# Fitting a helical minibinder to a leucine-rich surface of an Mrr domain protein

The site on this Thermofilum target, a type IV restriction endonuclease Mrr domain-containing protein, poses a problem of mixed chemistry. Leucine-rich helices lie beside loops that carry prolines, aromatic rings and charged groups. A binder has to cover the nonpolar surface without leaving buried polar atoms unpaired. All structures and effects described here come from computational prediction, with no binding measurements behind them.

Target sequence: MKKLQDFASEEEAYKYVSHVLSEKGYKVKRIMSGKGKQSPDADIELEKNNEKIAIEVKYFKDAPKFYLGLDEALALLLHGYDKVYLLHVLDTALSDKCENHVSKALAIINLTPIGYMFMIGRGDPKILREALRNPLKMDPHLHESHSQSIH

Starting 70-residue minibinder: MSEKFYELLEEFVKVLEKAIKLLKEYKKLKDDEKEPEKLKEIIEVLKELKSILKKISEQYPEDLEEMAKQ

Backbone model:
Amino acid sequence: MKKLQDFASEEEAYKYVSHVLSEKGYKVKRIMSGKGKQSPDADIELEKNNEKIAIEVKYFKDAPKFYLGLDEALALLLHGYDKVYLLHVLDTALSDKCENHVSKALAIINLTPIGYMFMIGRGDPKILREALRNPLKMDPHLHESHSQSIH
Amino acid sequence: MSEKFYELLEEFVKVLEKAIKLLKEYKKLKDDEKEPEKLKEIIEVLKELKSILKKISEQYPEDLEEMAKQ
Repeated sequence: MKKLQDFASEEEAYKYVSHVLSEKGYKVKRIMSGKGKQSPDADIELEKNNEKIAIEVKYFKDAPKFYLGLDEALALLLHGYDKVYLLHVLDTALSDKCENHVSKALAIINLTPIGYMFMIGRGDPKILREALRNPLKMDPHLHESHSQSIH
Repeated sequence: MSEKFYELLEEFVKVLEKAIKLLKEYKKLKDDEKEPEKLKEIIEVLKELKSILKKISEQYPEDLEEMAKQ
């Protein structure tokens, strides 16, 4: 069965990922942009071991860009998350570009506290780099007013 | 010392905001406008971010233990 695209949109991609994570036992709290005063909102919010985890998702159909979404993931460190991941989803049609893309992405992401996840098509998301603990979310003197002043 | 630790966090925020801004600007550039010097600038800011993270990592366990003992 020939597929032209694995997902119709980036939203479909992160809804699929949220479903997979729920089946693995993660407590998915929010899938879409939230309401209220937070900006930007994470694509996926999880809770695990009393930690708030944000995942920023980018889906590539045609031309993968290794840097895409890193600005949004870094911004989430200012919004009260304990850990932040960037997930790159490459369409199956881009399988031959996977190694080069991941290598370049890791080269810049490893300079940050952001975790890196990767998935091809409708596969399983894999953690290729664990997120560091957000230094701005350290108790008791660290995790407050700075994130609110950045909006 | 805890004052030095908070100074590192303030520096982290400043460099983080710079990195966010540069990456946001970079992604808006057309492909022919993505000059090597722009990516180099981003990498240098990210290296600065990593340097601060390293200092925080080295300082964090000591400061927390001292504060917990008080």

Initially, the binder's first helix lays Leu16, Ile20 and Leu23 along the target helix spanning Leu70 to Leu78, while its second helix covers target Leu111 to Pro113. Each mutant is made from the incumbent, the best design so far, and its substitutions are carried forward only if it ranks higher. Residues belong to the binder unless identified as the target's.

## The faces of the first and second helices

The first mutant, L9F with E17R, ranks far lower than the starting design. Leu9 in the first helix rests against target Pro135, whereas phenylalanine only grazes target Pro135 and Leu136. Arg17 brushes target Leu78, where glutamate had no stable contact. The larger side chains apparently add bulk without improving the fit.

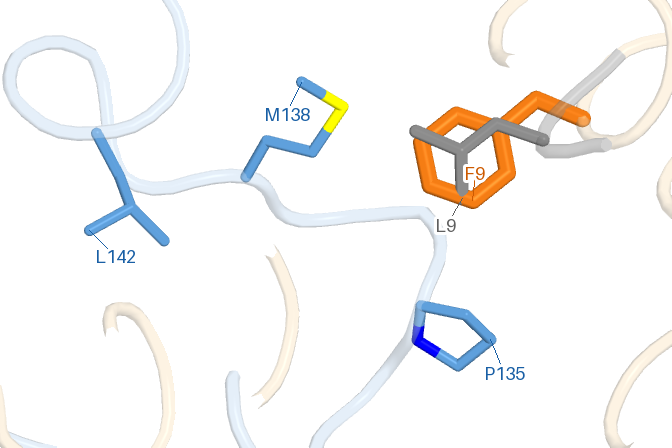
L9F near target Pro135, Met138 and Leu142, with the old side chain in gray, the new one in orange and target residues in blue. Here and below, any dashes link polar atoms that lie close in one sampled model; the description keeps to bonds found in a majority of the models.

Combining E17V, I20Y, L46Y and Y60L is predicted to destabilize the complex greatly. In the incumbent, Ile20 meets target Leu74 and Ala75, Leu46 meets target Leu111, and loop residue Tyr60 meets target Met138. The mutant cannot be placed reliably. The new tyrosines may crowd sites suited to aliphatic side chains, but no substitution is tested alone.

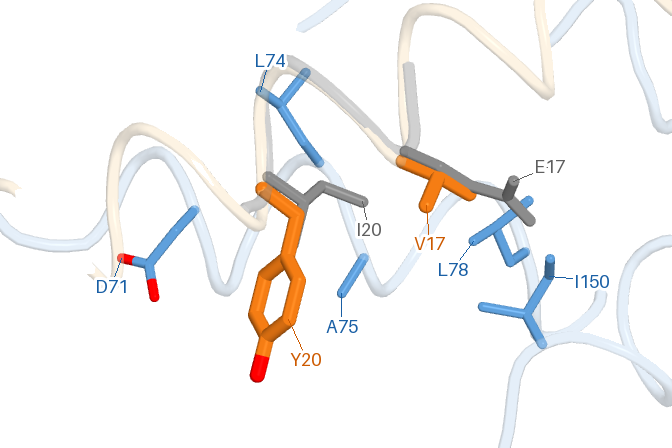
I20Y and E17V, overlaid on the earlier design's pose, with target Asp71, Leu74, Ala75, Leu78 and Ile150.

With L46A and K50L, the binder is predicted to bind far more weakly. Both original residues lie in the second helix against target Leu111, and no dependable binding mode emerges once they are replaced. Alanine plausibly removes nonpolar surface that a leucine one turn away cannot restore.

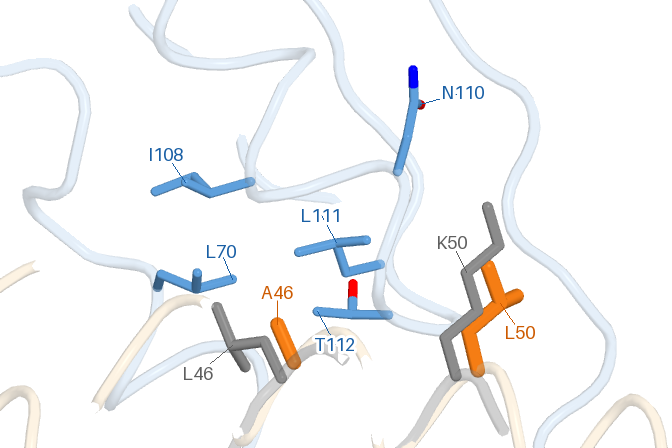
K50L and L46A, superimposed on the earlier design's pose, with target Leu70, Ile108, Asn110, Leu111 and Thr112.

The mutant carrying Y26L, L49Y and L53N ranks better and becomes the incumbent. Leu49 touched only target Thr112, but Tyr49 spreads across target Leu111, Thr112 and Pro113. Leu26 still meets target Tyr67, while Asn53 gives up most of the packing that leucine supplied.

The binder also shifts. Leu9 leaves target Pro135 and Lys34 leaves target Tyr67, while Glu35 forms a salt bridge with target Lys65 and both packs against and hydrogen-bonds to target Tyr67. The broader ring at position 49 and these polar pairings could each contribute.

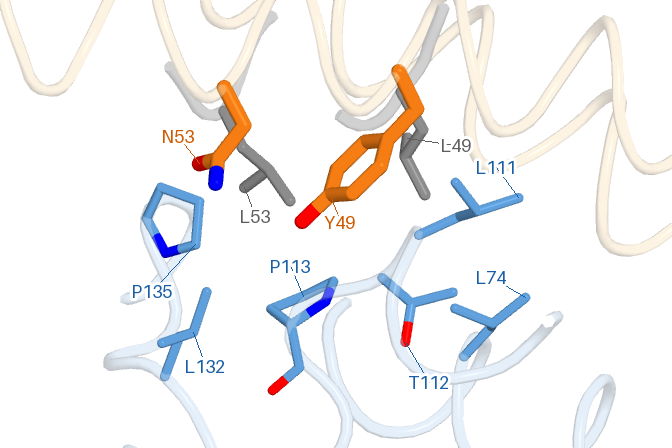
L49Y and L53N with target Leu74, Leu111, Thr112, Pro113, Leu132 and Pro135.

## The second and third helices

L46P together with E66F ranks far worse. The incumbent's Leu46 sits among target Ile108, Leu111 and Thr112, whereas Glu66 in the third helix has no lasting partner on the target. The mutant's placement is uncertain. Proline is the likelier cause, since it removes the leucine side chain and lacks the amide hydrogen that a regular helix needs.

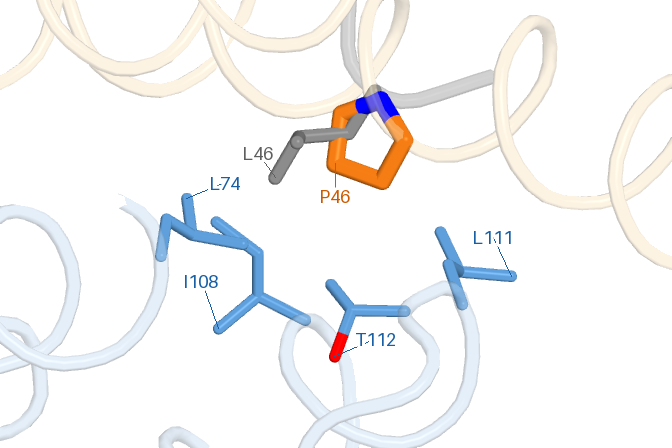
L46P beside target Leu74, Ile108, Leu111 and Thr112.

E66D and K69I leave the ranking essentially unchanged, and the incumbent stays. Neither third-helix position engages the target steadily, before or after. The binder moves, bringing Phe5 onto target Met138 while Met67 leaves target Pro135 and Ala68 leaves target Arg133. These changes may roughly cancel.

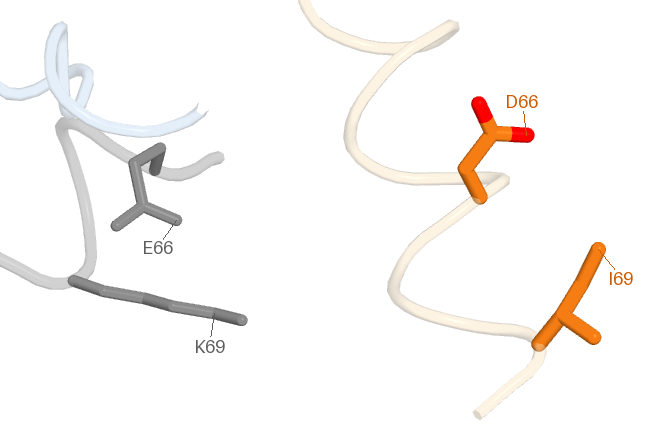
K69I and E66D, with the old binder overlaid on the new pose and no target residue near enough to draw.

Pairing L46A with K47V is predicted to destabilize the complex severely. Ala46 retains target Leu111 but no longer reaches target Ile108 or Thr112, and Val47 loses the contact that lysine made with target Leu111. Both replacements are shorter, suggesting that this nonpolar patch needs reach, which even the hydrocarbon stem of a lysine can provide.

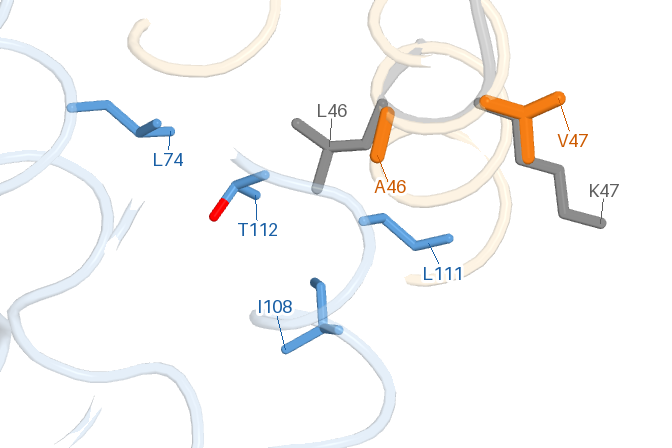
L46A and K47V with target Leu74, Ile108, Leu111 and Thr112.

A mutant with E17S, L26A, I42F and K50L ranks lower. Ile42 only skimmed target Ile108, but Phe42 settles against target Leu70, Leu74 and Ile108, and the Ala26 backbone hydrogen-bonds to target Tyr67. However, the pose shifts, Leu46 loses target Ile108, and Leu50 scarcely reaches target Leu111. The new contacts may come at the expense of more useful ones.

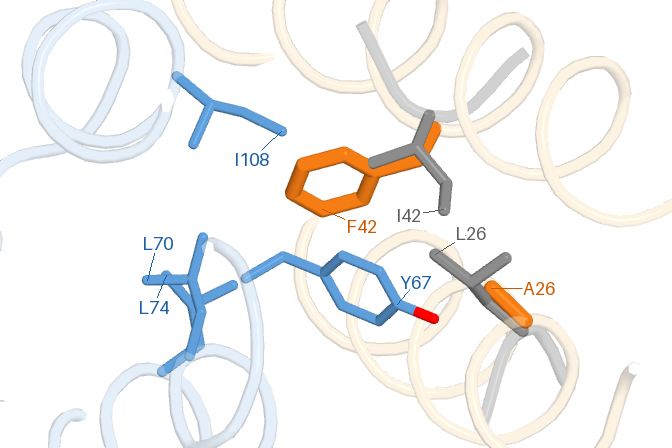
I42F and L26A with target Tyr67, Leu70, Leu74 and Ile108.

The combination of Y6M, E17K, K50R and N53Y is predicted to bind more tightly, and all four substitutions are carried forward. Where Asn53 made only glancing contact, Tyr53 lies against target Pro113, Leu132 and Pro135 and hydrogen-bonds to the backbone of target Arg133. Tyrosine suits such a site, offering a flat ring to the prolines and a hydroxyl to the loop backbone.

Credit may be shared, since Met6 gains target His146 and Arg50 maintains contact with target Leu111. Elsewhere, Leu9 regains target Pro135, Leu64 reaches target Arg133, and the Ala68 backbone hydrogen-bonds to target Lys137.

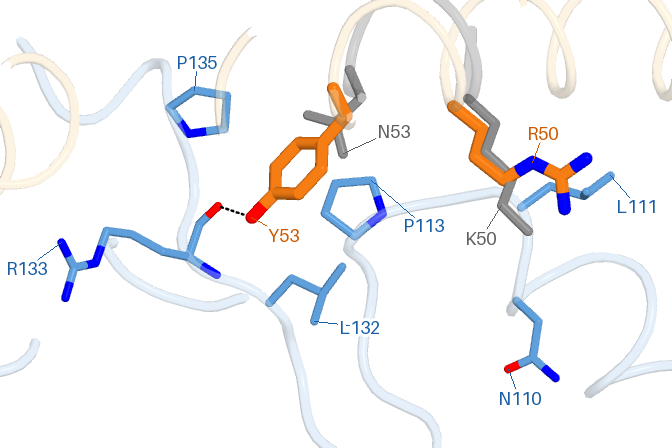
N53Y and K50R with target Asn110, Leu111, Pro113, Leu132, Arg133 and Pro135.

## The regions around target Tyr67 and Pro135

Introducing K17E, L26Y and E35S gives a mutant that ranks far lower. Ser35 keeps none of glutamate's interactions with target Lys65 and Tyr67, as might be expected of a short, uncharged side chain. Tyr26 still meets target Tyr67, now joined by Lys34, and position 17 stays free of the target. The lost polar pairing is a plausible cause, although Ala68 also loses its hydrogen bond.

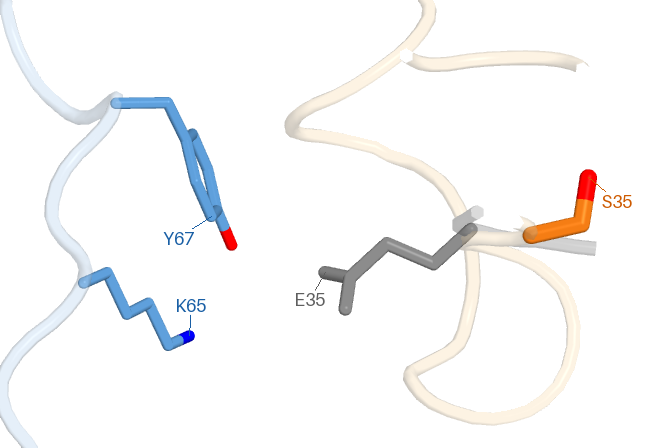
E35S beside target Lys65 and Tyr67.

The double mutant L26Y and M67Y is predicted to bind much more weakly. The binder's new Tyr67 lies against target Pro135, Leu136 and Met138, on a loop that methionine touched only lightly. Yet Glu35, though unchanged, loses target Lys65 and Tyr67, and Lys34 returns to the latter. This echoes the starting design and suggests that tyrosine at position 26 keeps Glu35 from its partners.

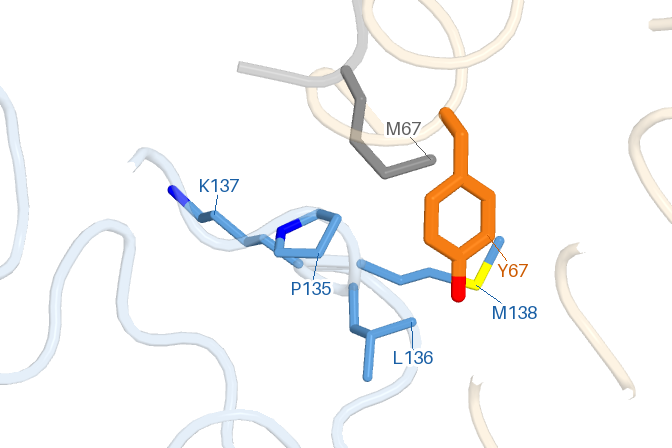
M67Y with target Pro135, Leu136, Lys137 and Met138.

Together, E10Y, E35D, Y53W and L64Q rank worse. Trp53 covers the same residues as tyrosine but lacks the hydrogen bond to the backbone of target Arg133. Asp35 keeps its charge yet loses its partners, perhaps because it is one methylene shorter. Gln64 releases target Arg133 and only grazes target Pro135, while Tyr10 finds no partner. Any of these losses could matter.

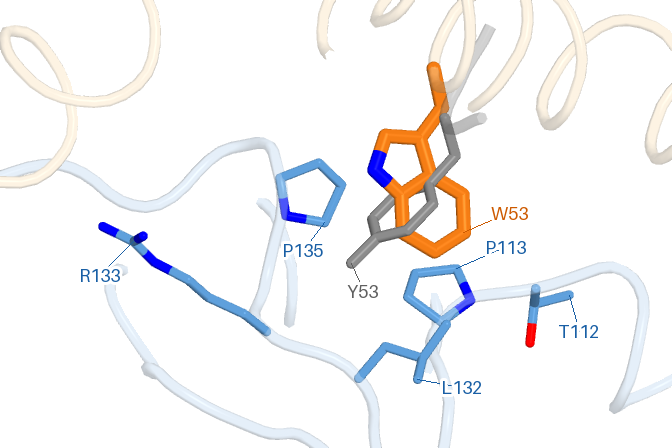
Y53W among target Thr112, Pro113, Leu132, Arg133 and Pro135.

L23H with L39F is predicted to destabilize the complex markedly. In the incumbent, Leu23 of the first helix contacts target Leu70 and Asp71, and Leu39 of the second contacts target Phe66. No trustworthy arrangement is found for the mutant, so burial of a polar histidine and crowding by phenylalanine remain conjectures.

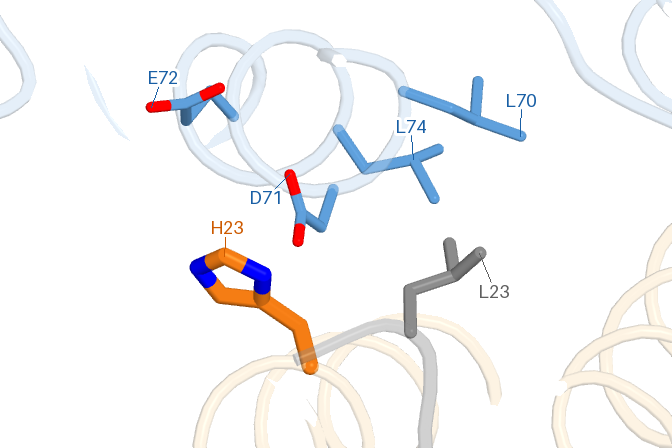
L23H near target Leu70, Asp71, Glu72 and Leu74.

S57T with M67Y is predicted to stabilize the complex, and both enter the incumbent. Position 57 in the second helix makes no persistent contact as either residue. The binder's Tyr67 rests on target Leu136 and Met138, nonpolar partners well suited to its ring. Ala68 trades target Arg133 and Lys137 for a backbone-to-backbone hydrogen bond with target Asp139, and Leu9 leaves target Pro135.

An indirect contribution from Thr57 cannot be excluded. Because M67Y is accommodated here, the earlier drop with L26Y and M67Y more probably traces to position 26.

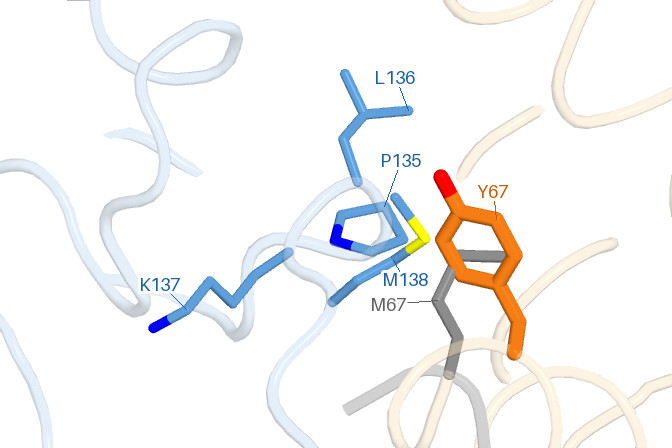
M67Y, with the old binder overlaid on the new pose, beside target Pro135, Leu136, Lys137 and Met138.

## Target Ile108 and the loops bearing Arg133 and Phe66

The I42H and L64I mutant ranks far worse. Leu64 in the third helix lay against target Arg133 and Pro135, but isoleucine only brushes the arginine, and the hydrogen bond from Ala68 to target Asp139 disappears. His42 loses even the light contact with target Ile108. Since leucine and isoleucine are isomers, shape may matter at position 64, though polarity at position 42 could also be costly.

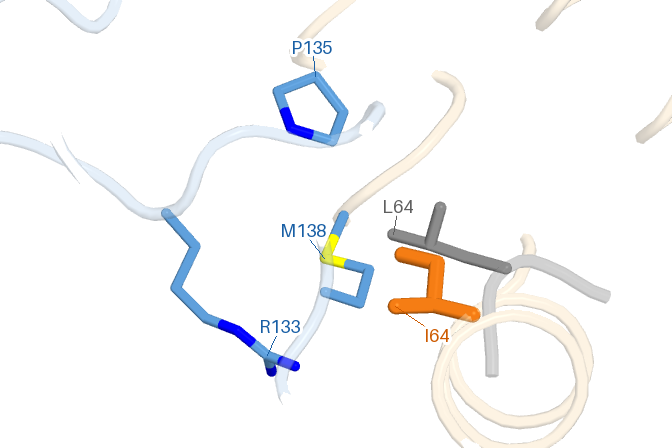
L64I with target Arg133, Pro135 and Met138.

With I42L, I43M and Y53R, the design is predicted to bind more weakly. Leu42 and Met43 both pack more fully on target Ile108, and Met43 also covers target Leu111. Arg53, however, retains only target Pro135. Target Arg133 loses its hydrogen bond from position 53, its contact with Leu64 and its salt bridge with Glu65. Losses along this loop appear to outweigh the added helical packing.

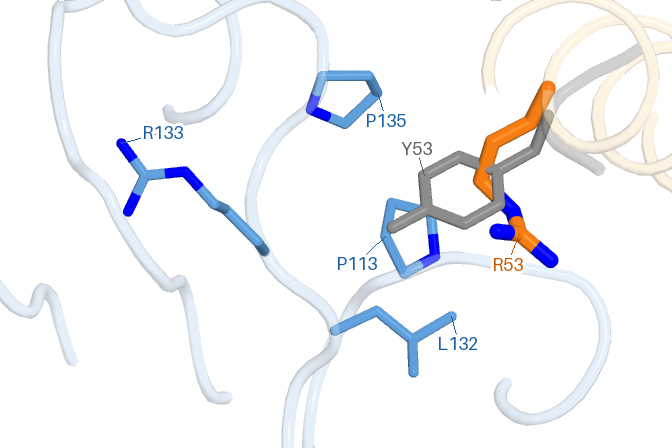
Y53R with target Pro113, Leu132, Arg133 and Pro135.

R50S, Y53G and L64V jointly rank lower. All three shorten a side chain: Ser50 hardly reaches target Leu111, and Gly53 and Val64 have no stable contacts. The Glu65 salt bridge and the Ala68 hydrogen bond also vanish. Reduced coverage is a likely explanation, and glycine may additionally loosen the second helix.

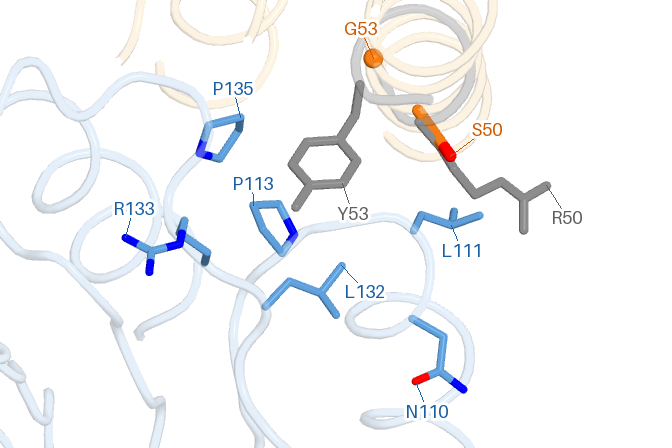
Y53G and R50S with target Asn110, Leu111, Pro113, Leu132, Arg133 and Pro135.

The mutant bearing L26W and L39N ranks much lower. The incumbent's Leu26 and Leu39 meet target Tyr67 and Phe66, respectively, and the mutant has no reliably modelled position. Tryptophan may be too bulky beside the first ring, and asparagine too polar for the second.

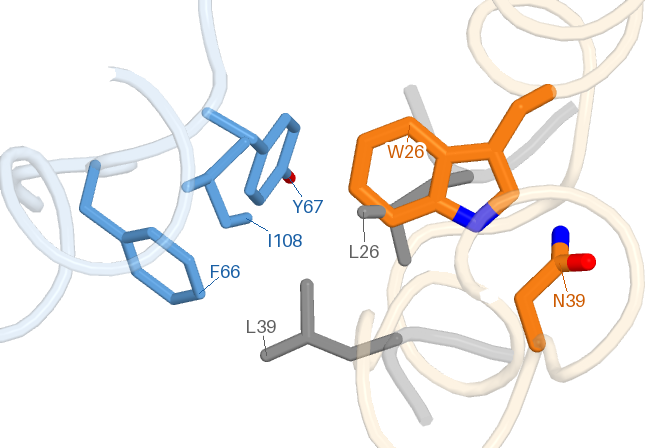
L26W and L39N with target Phe66, Tyr67 and Ile108.

## The complete interface

The best design overall is the incumbent established by S57T and M67Y. Relative to the start, it carries Y6M, E17K, Y26L, L49Y, K50R, L53Y, S57T and M67Y. It ranks far higher than the starting design, and its interface is predicted with confidence.

Final sequence: MSEKFMELLEEFVKVLKKAIKLLKELKKLKDDEKEPEKLKEIIEVLKEYRSIYKKITEQYPEDLEEYAKQ

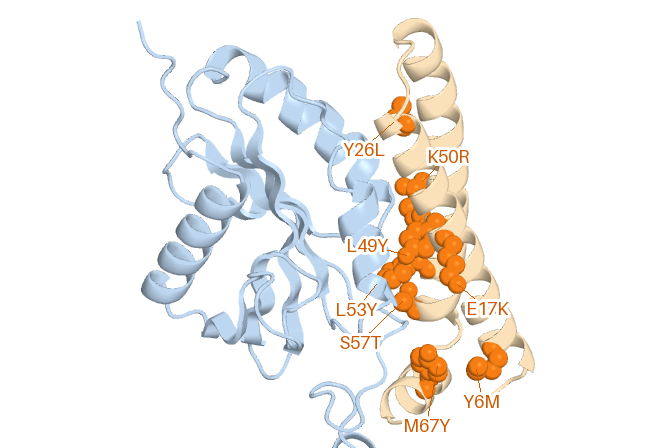
The whole final complex, with the target in pale blue, the binder in pale orange and side chains that differ from the start as orange spheres.

The predictions favor an aliphatic core, with Leu16, Ile20 and Leu23 along the target's leucine-rich helix and Leu46 among target Ile108, Leu111 and Thr112. Long side chains at positions 47 and 50 flank target Leu111. At the target's aromatic loop, the preferred arrangement has leucines at positions 26 and 39, with Glu35 reaching target Lys65 and Tyr67.

On the proline-bearing loops, the favored design places tyrosines at positions 49, 53 and 67 and leucine at 64. Tyr53 combines packing with a hydrogen bond to the target backbone.

The predictions disfavor alanine, proline or tyrosine at position 46, large aromatics at 26, shorter side chains at 35, and replacement of Tyr53 or the leucines at 23, 39 and 64. Every mutant carries several substitutions, so these preferences remain inferences. Overall, added packing is not favored when it comes with the loss of established polar pairings or core contacts.